Replacements in a nanobody against a Brenneria CdiI protein

The target was a CdiI immunity protein domain-containing protein from Brenneria.

Target sequence: MDDYPLLRNLIGAYFNQDIDIIAGTDSFEGQVEYYLADASEGFLRALTAEMDEFEARHPGELDDAFMQTFHPEVEIDDVGQFFADFRAIIQSKRNV

Starting nanobody, numbered sequentially along the chain: EVQLVESGGGLVQAGGSLRLSCVASGIITDNNFLAWYRQPPGNERDWVATIHKIFPTYADSVKGRFTVSRDNAKNTLYLQMNSLEPEDTATYYCWDAPRDIWGQGTLVTVSS

Computed backbone of the complex, before any changes:
Amino acid sequence: MDDYPLLRNLIGAYFNQDIDIIAGTDSFEGQVEYYLADASEGFLRALTAEMDEFEARHPGELDDAFMQTFHPEVEIDDVGQFFADFRAIIQSKRNV
Amino acid sequence: EVQLVESGGGLVQAGGSLRLSCVASGIITDNNFLAWYRQPPGNERDWVATIHKIFPTYADSVKGRFTVSRDNAKNTLYLQMNSLEPEDTATYYCWDAPRDIWGQGTLVTVSS
Repeated sequence: MDDYPLLRNLIGAYFNQDIDIIAGTDSFEGQVEYYLADASEGFLRALTAEMDEFEARHPGELDDAFMQTFHPEVEIDDVGQFFADFRAIIQSKRNV
Repeated sequence: EVQLVESGGGLVQAGGSLRLSCVASGIITDNNFLAWYRQPPGNERDWVATIHKIFPTYADSVKGRFTVSRDNAKNTLYLQMNSLEPEDTATYYCWDAPRDIWGQGTLVTVSS
């Protein structure tokens, strides 16, 4: 439950120092779209549930908790904004 | 309906190897997020490894020793466990995150 397997895979395997090579683009939106390619609604629901849970458990300390939990190779300066931008892209896929 | 069935567990000496299988029944057209968990005796279930698309991720305690892989043609998830330690003793479960379904588990016992 507190393991966050989807977030651990996202940060460890995709959003690392090679994300531009992995996704074939420098754009954040393109990188997220690569990761979400062919994602089912069940996958999207599981991912957003992890983001929601992580935020709910770390009010006021989200950035520090994220760094201590996932140890990203590339720092994410504003984790709240990272999640918000990610959710916005998910929402746009559902509306199309 | 999709069900997951693990196999391959057993008794092994420390330093040994085992390969676990998790076979999905029925047709799966999912988006490739599968994971292995383990539950040591008397403890909570812990995450072990995940594979999404072609990209695996591992818990620190198993990194370098365990390898997760998938054969989509056979609807099977594998966990190759090398250099086993007594601390790896647990019931191992597979999990399909999008459908939130679990297998029944397979017991691995590592003797010292």

All structures and changes in binding below came from computation, not measurement.

The first mutant, F55D/A97L, was predicted to bind far more weakly than the starting design. Binder Phe55 in CDR2 had rested against target Ala13, Tyr14, Ile22 and Tyr34, while Ala97 in CDR3 had grazed target Leu6 and Ala46. The mutant could not be placed reliably on the target. A carboxylate probably suited that hydrophobic patch poorly, although the larger leucine may also have contributed.

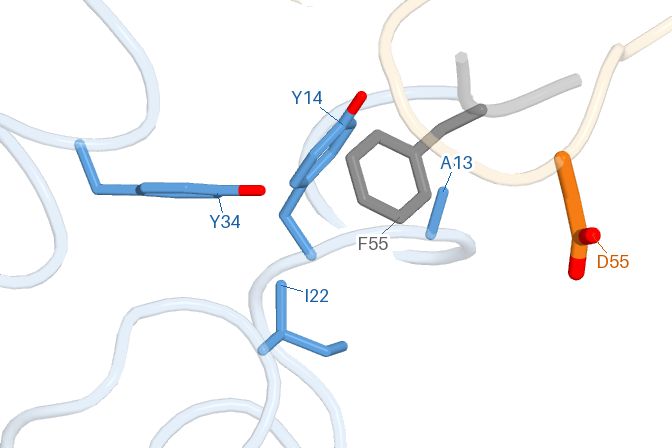
F55D beside target Ala13, Tyr14, Ile22 and Tyr34, with the old side chain gray, the new one orange and target residues blue. Dashes in these pictures mark polar contacts in a single prediction; some don't hold up in repeat predictions, and the text doesn't count them.

With K53Y/T57Q, predicted affinity decreased sharply. In CDR2, Lys53 had lain against target Tyr14 and Tyr35 and hydrogen-bonded to the backbone of target Ala37, while binder Thr57 had bonded to target Asn9. No dependable complex emerged, so neither replacement could be singled out.

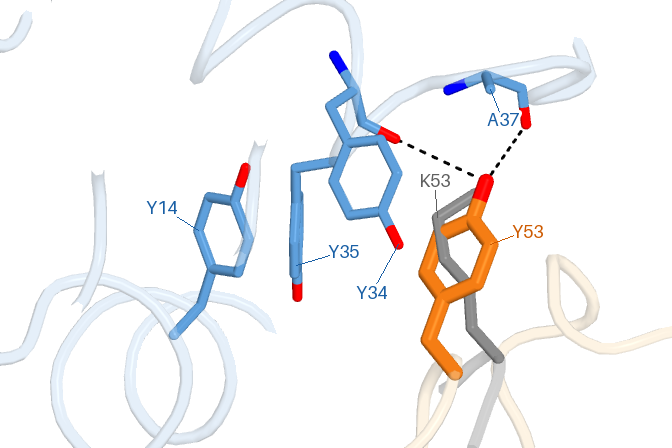
K53Y beside target Tyr14, Tyr34, Tyr35 and Ala37.

L34V came out ahead in the prediction and became the running best. Neither leucine nor valine at this CDR1 position touched the target consistently, but binder Lys53 gained a hydrogen bond to the backbone of target Tyr34. The benefit was presumably indirect, perhaps from a smaller side chain letting nearby loops settle differently.

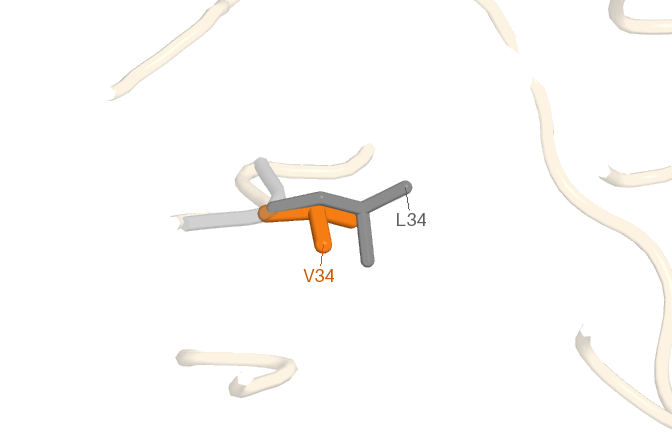
L34V, with no target residue near enough to draw.

Adding A97V gave a poorer predicted binder. Valine made firmer contact with target Leu6 than alanine had, but binder Trp95 lost its packing against target Pro5 and Leu6. In this background, the branched side chain seems to have gained its contact at the expense of a more useful aromatic one.

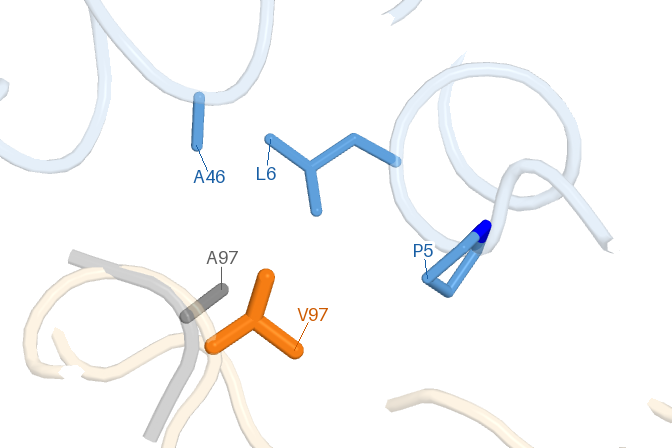
A97V beside target Pro5, Leu6 and Ala46.

N31S/A97F underperformed badly in silico. Asn31 in CDR1 had hydrogen-bonded to target Asp38 and the backbone of target Ala37. Serine might have fallen short of them, and phenylalanine might have crowded the space beside target Leu6, but there was no trustworthy pose against which to check either idea.

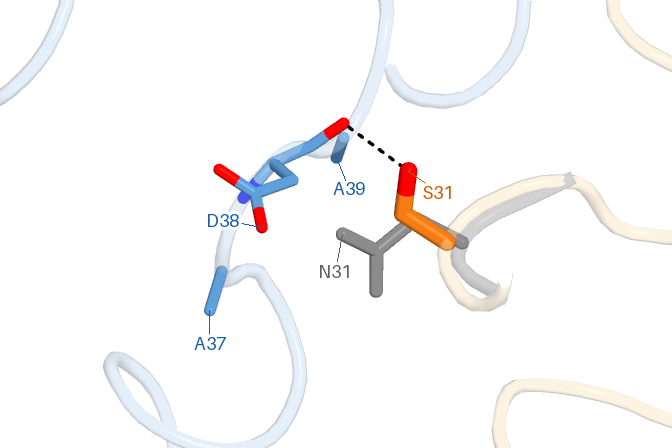
N31S beside target Ala37, Asp38 and Ala39.

H52V was predicted to bind more weakly. His52 in CDR2 had hydrogen-bonded to target Tyr14 and leaned on target Tyr35 and Phe43. Valine kept the latter contacts and reached target Asn9, but the bonds disappeared, and binder Phe33 came away from target Pro5, Leu6 and Asn9. A flat ring may have supported the surrounding packing better than a short, branched side chain.

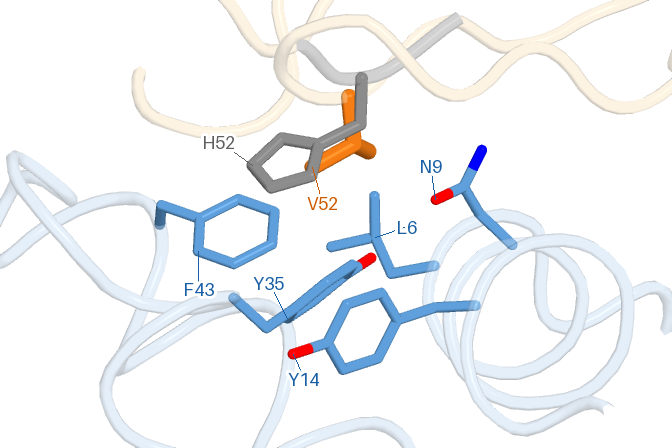
H52V among target Leu6, Asn9, Tyr14, Tyr35 and Phe43.

Predicted affinity increased with T50S/T57Y, and both CDR2 replacements joined L34V in the running best. Binder Ser50 hydrogen-bonded to target Asn9, which Thr50 had only packed against. Binder Tyr57 gave up the threonine's bond to that asparagine but spread across target Arg8, Asn9 and Gly12. In the framework, Tyr37 gained a hydrogen bond to target Asp3 as Trp47 lost its packing there. Glycine leaves room on a helix surface, which plausibly suited the ring, but the gain could be credited only to the pair.

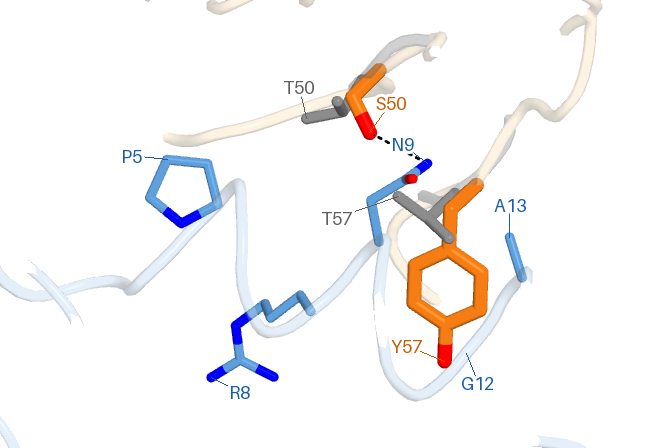
T50S/T57Y beside target Pro5, Arg8, Asn9, Gly12 and Ala13.

H52L/A97S came out far behind the new running best in the prediction. Leucine lacked the ring and polar atoms that binder His52 had offered to target Tyr14, Tyr35 and Phe43, and serine added a hydroxyl where alanine had faced target Leu6 and Ala46. Either could have hurt, and the binding mode was too uncertain to tell.

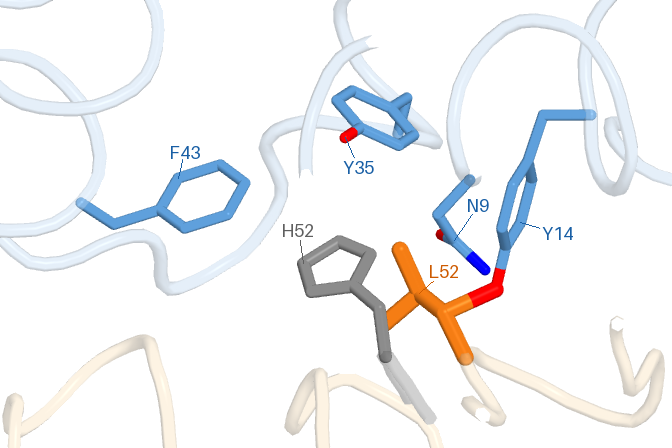
H52L beside target Asn9, Tyr14, Tyr35 and Phe43.

F55Y/Y57R was a much poorer predicted binder. It added a hydroxyl to the binder ring that had met target Tyr14, Ile22 and Tyr34, and put a positive charge where binder Tyr57 had lain against target Arg8. Charge repulsion was a plausible cause, though no convincing complex was available to support it.

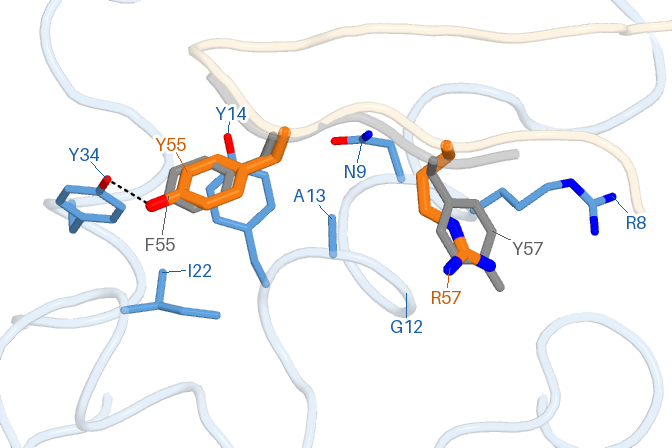
F55Y/Y57R with target Arg8, Asn9, Gly12, Tyr14, Ile22 and Tyr34.

H52F/A97V left predicted affinity about the same, so the running best stood. Binder Phe52 retained the packing on target Tyr35 and Phe43 without the bonds to target Tyr14, and binder Val97 met target Pro5 and Leu6. Nearby, binder Lys53 traded packing on target Tyr14 and Tyr34 for a hydrogen bond to the backbone of target Tyr35. Gains and losses apparently balanced, and the earlier cost of A97V seemed to depend on its surroundings.

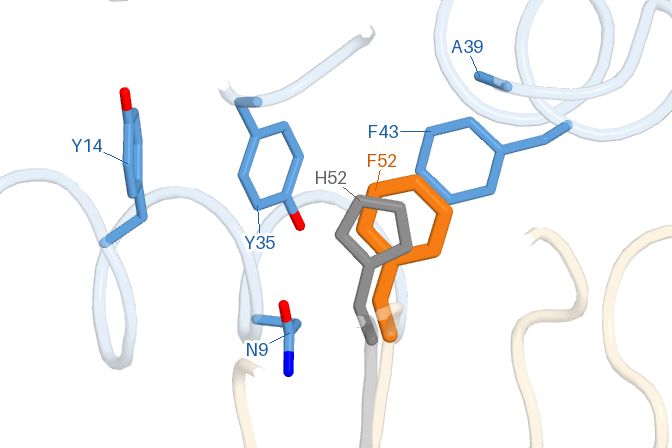
H52F beside target Tyr14, Tyr35, Ala39 and Phe43.

F55R came out roughly level in the prediction and was not kept. Arginine preserved the main-chain hydrogen bond to target Asn9 and the packing on target Tyr14 and Ile22, lost target Tyr34, and bonded to the backbone of target Ala13. Its long aliphatic stem probably stood in for part of the ring, as a short aspartate could not.

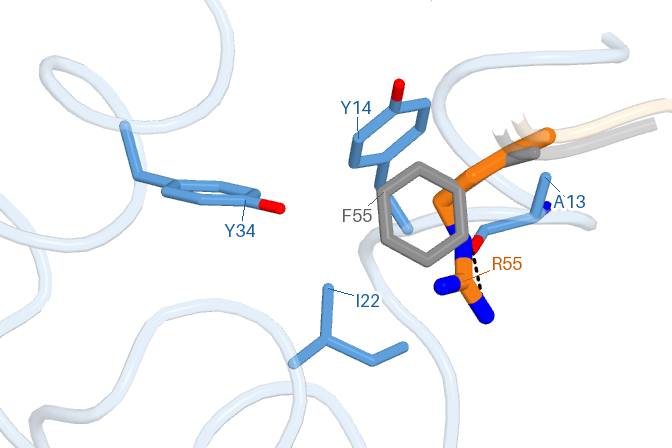
F55R beside target Ala13, Tyr14, Ile22 and Tyr34.

P56A decreased predicted affinity. Both residues at this CDR2 position only brushed target Asn9 and Ala13, so direct contacts did not explain the result. Proline may have held the loop in shape, since binder His52 shifted its hydrogen bonding from target Tyr14 to the backbone of target Tyr35.

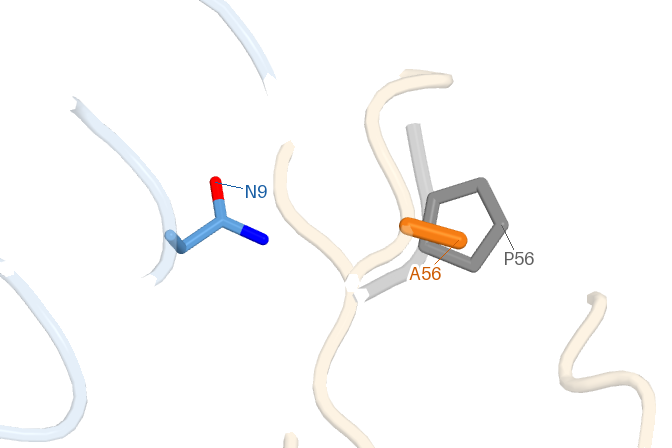
P56A beside target Asn9.

F33S/P56F underperformed in silico. Phe33 in CDR1 had spanned target Pro5, Leu6, Asn9 and Phe43, whereas serine reached only the last of these. Binder Phe56 engaged the target no more than proline had. Lost hydrophobic coverage, an altered loop or both probably outweighed gains elsewhere, including a hydrogen bond from binder Asp30 to target Ser40.

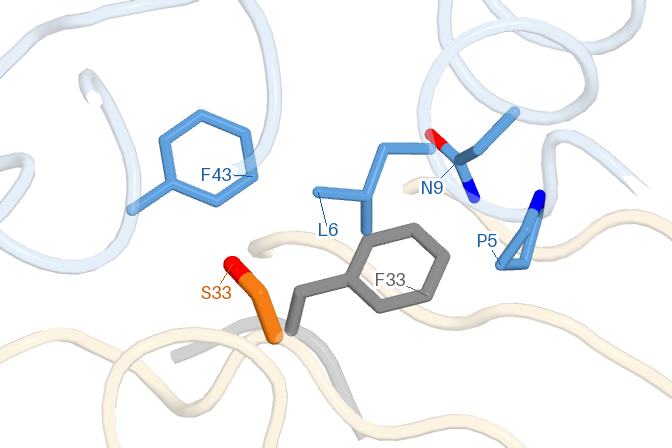
F33S beside target Pro5, Leu6, Asn9 and Phe43.

N31E/S50G was predicted to bind more weakly. Binder Glu31 lost the asparagine's hold on target Ala37 and Asp38, possibly repelled by the aspartate. Binder Gly50 had no hydroxyl to bond with target Asn9. Both replacements removed polar contacts, and this mutant alone could not separate their effects.

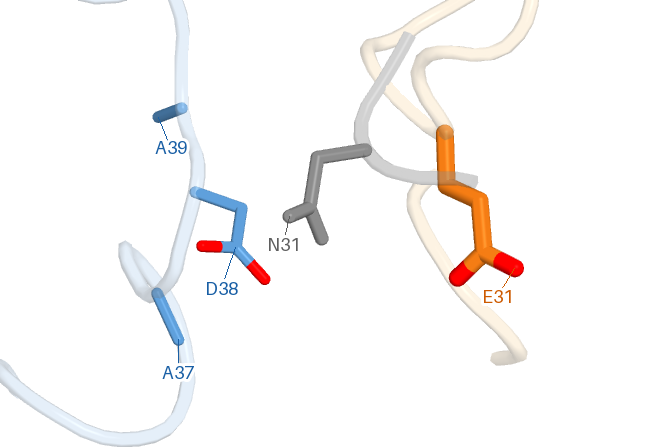
N31E beside target Ala37, Asp38 and Ala39.

P56A/A97T came out behind in the prediction. The nanobody sat differently, with its Ala56 making no consistent contact and its Thr97 against target Phe43, where alanine had skimmed target Leu6 and Ala46. Losing the proline had already been unfavorable alone, and threonine did not rescue it.

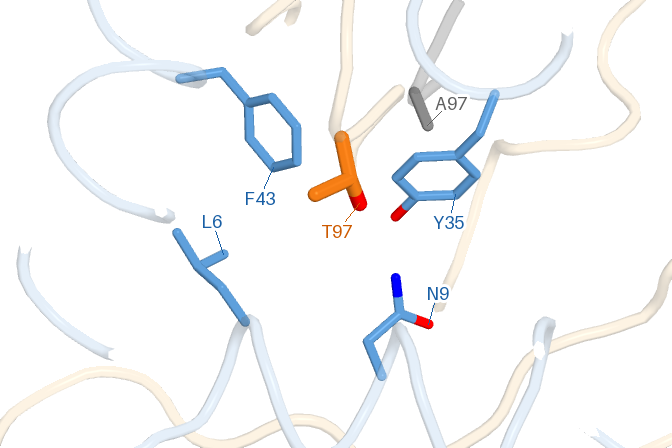
A97T near target Leu6, Asn9, Tyr35 and Phe43, with the old binder overlaid on the new pose.

H52W/P98Y made a poorer predicted binder. Binder Trp52 contacted target Tyr35, Ala39 and Phe43 and bonded to that tyrosine's backbone, but lost target Tyr14. In CDR3, Pro98 had touched target Gly42 and Phe43, while tyrosine kept only the glycine. Binder Lys53 also lost its bond to the backbone of target Tyr34. Together, the larger rings may have been too bulky.

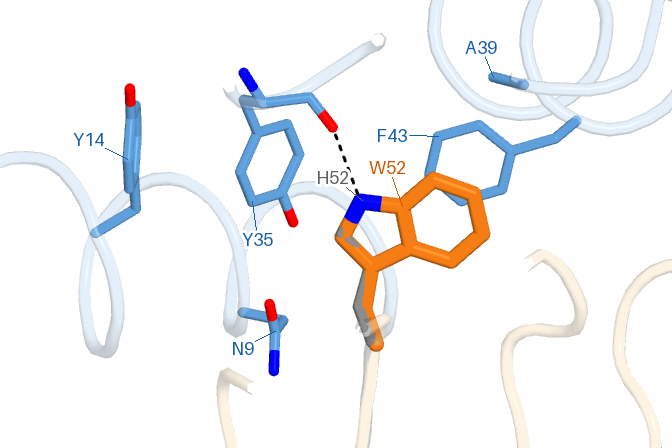
H52W beside target Tyr14, Tyr35, Ala39 and Phe43.

H52F alone made little difference to predicted affinity and was not adopted. Phenylalanine again kept target Tyr35 and Phe43 while releasing target Tyr14. Binder Lys53 and Phe55 gained contacts with target Tyr35, and binder Tyr57 reached target Ala13. These gains apparently made the histidine's hydrogen bonds dispensable.

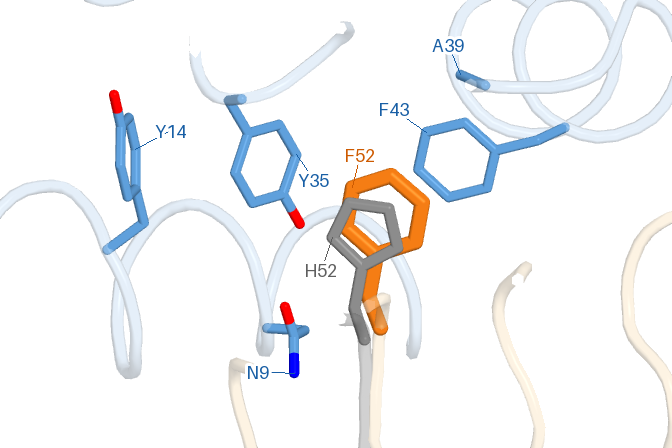
H52F among target Asn9, Tyr14, Tyr35, Ala39 and Phe43.

N31S performed about as well in silico as the running best, which stayed in place. Serine lost the contacts with target Ala37 and Asp38, suggesting that they contributed little. By inference, A97F and S50G became the likelier culprits in the earlier pairs, although the charge of binder Glu31 could also have mattered.

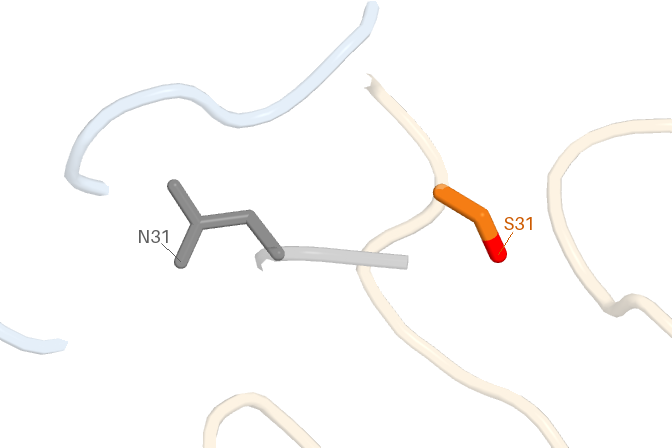
N31S with the old binder overlaid on the new pose and no target residue near enough to draw.

H52F/P98D was predicted to bind more tightly and became the running best. Binder Asp98 stayed against target Phe43 and gained a hydrogen bond to target Ser40, which proline's side chain could not make. Binder Phe52 behaved as it had alone. Because H52F had been neutral, the improvement pointed to P98D, although that replacement was never tried with histidine still in place.

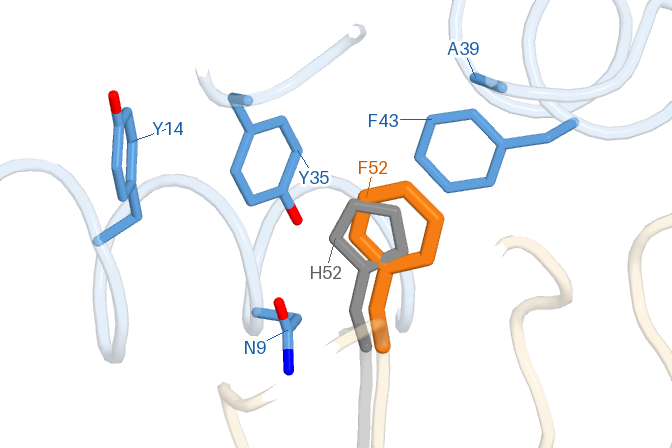
H52F near target Asn9, Tyr14, Tyr35, Ala39 and Phe43.

The best design overall was L34V/T50S/H52F/T57Y/P98D. It was a far better predicted binder than the start, with an interface modelled at moderate confidence.

Final sequence: EVQLVESGGGLVQAGGSLRLSCVASGIITDNNFVAWYRQPPGNERDWVASIFKIFPYYADSVKGRFTVSRDNAKNTLYLQMNSLEPEDTATYYCWDADRDIWGQGTLVTVSS

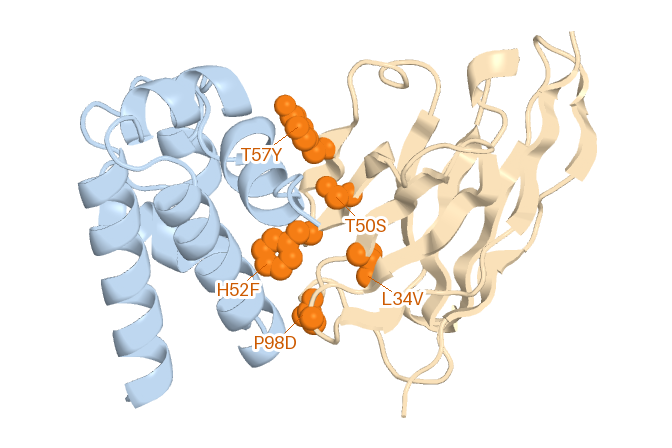
The final complex, with the target pale blue, the binder pale orange and side chains that differ from the start as orange spheres.

The predictions favored aromatic coverage of the target's helices. Binder Phe33 and Trp95 covered target Pro5 and Leu6, binder Tyr57 lay over target Arg8, Asn9 and Gly12, and a medium-sized ring at binder position 52, histidine or phenylalanine, met target Tyr35 and Phe43. Binder position 55 accepted phenylalanine or arginine, both able to reach target Tyr14 and Ile22. The favored polar contacts joined binder Ser50 to target Asn9, binder Lys53 to the backbone around target Tyr35, and binder Asp98 to target Ser40. Binder Val34 and Pro56 seemed to help indirectly.

The predictions disfavored valine at binder position 52 and removal of Pro56. With less certainty, because the evidence came mostly from paired replacements, they also argued against bulk at binder position 97, a small residue at 33, a short acid at 55 and a positive charge facing target Arg8.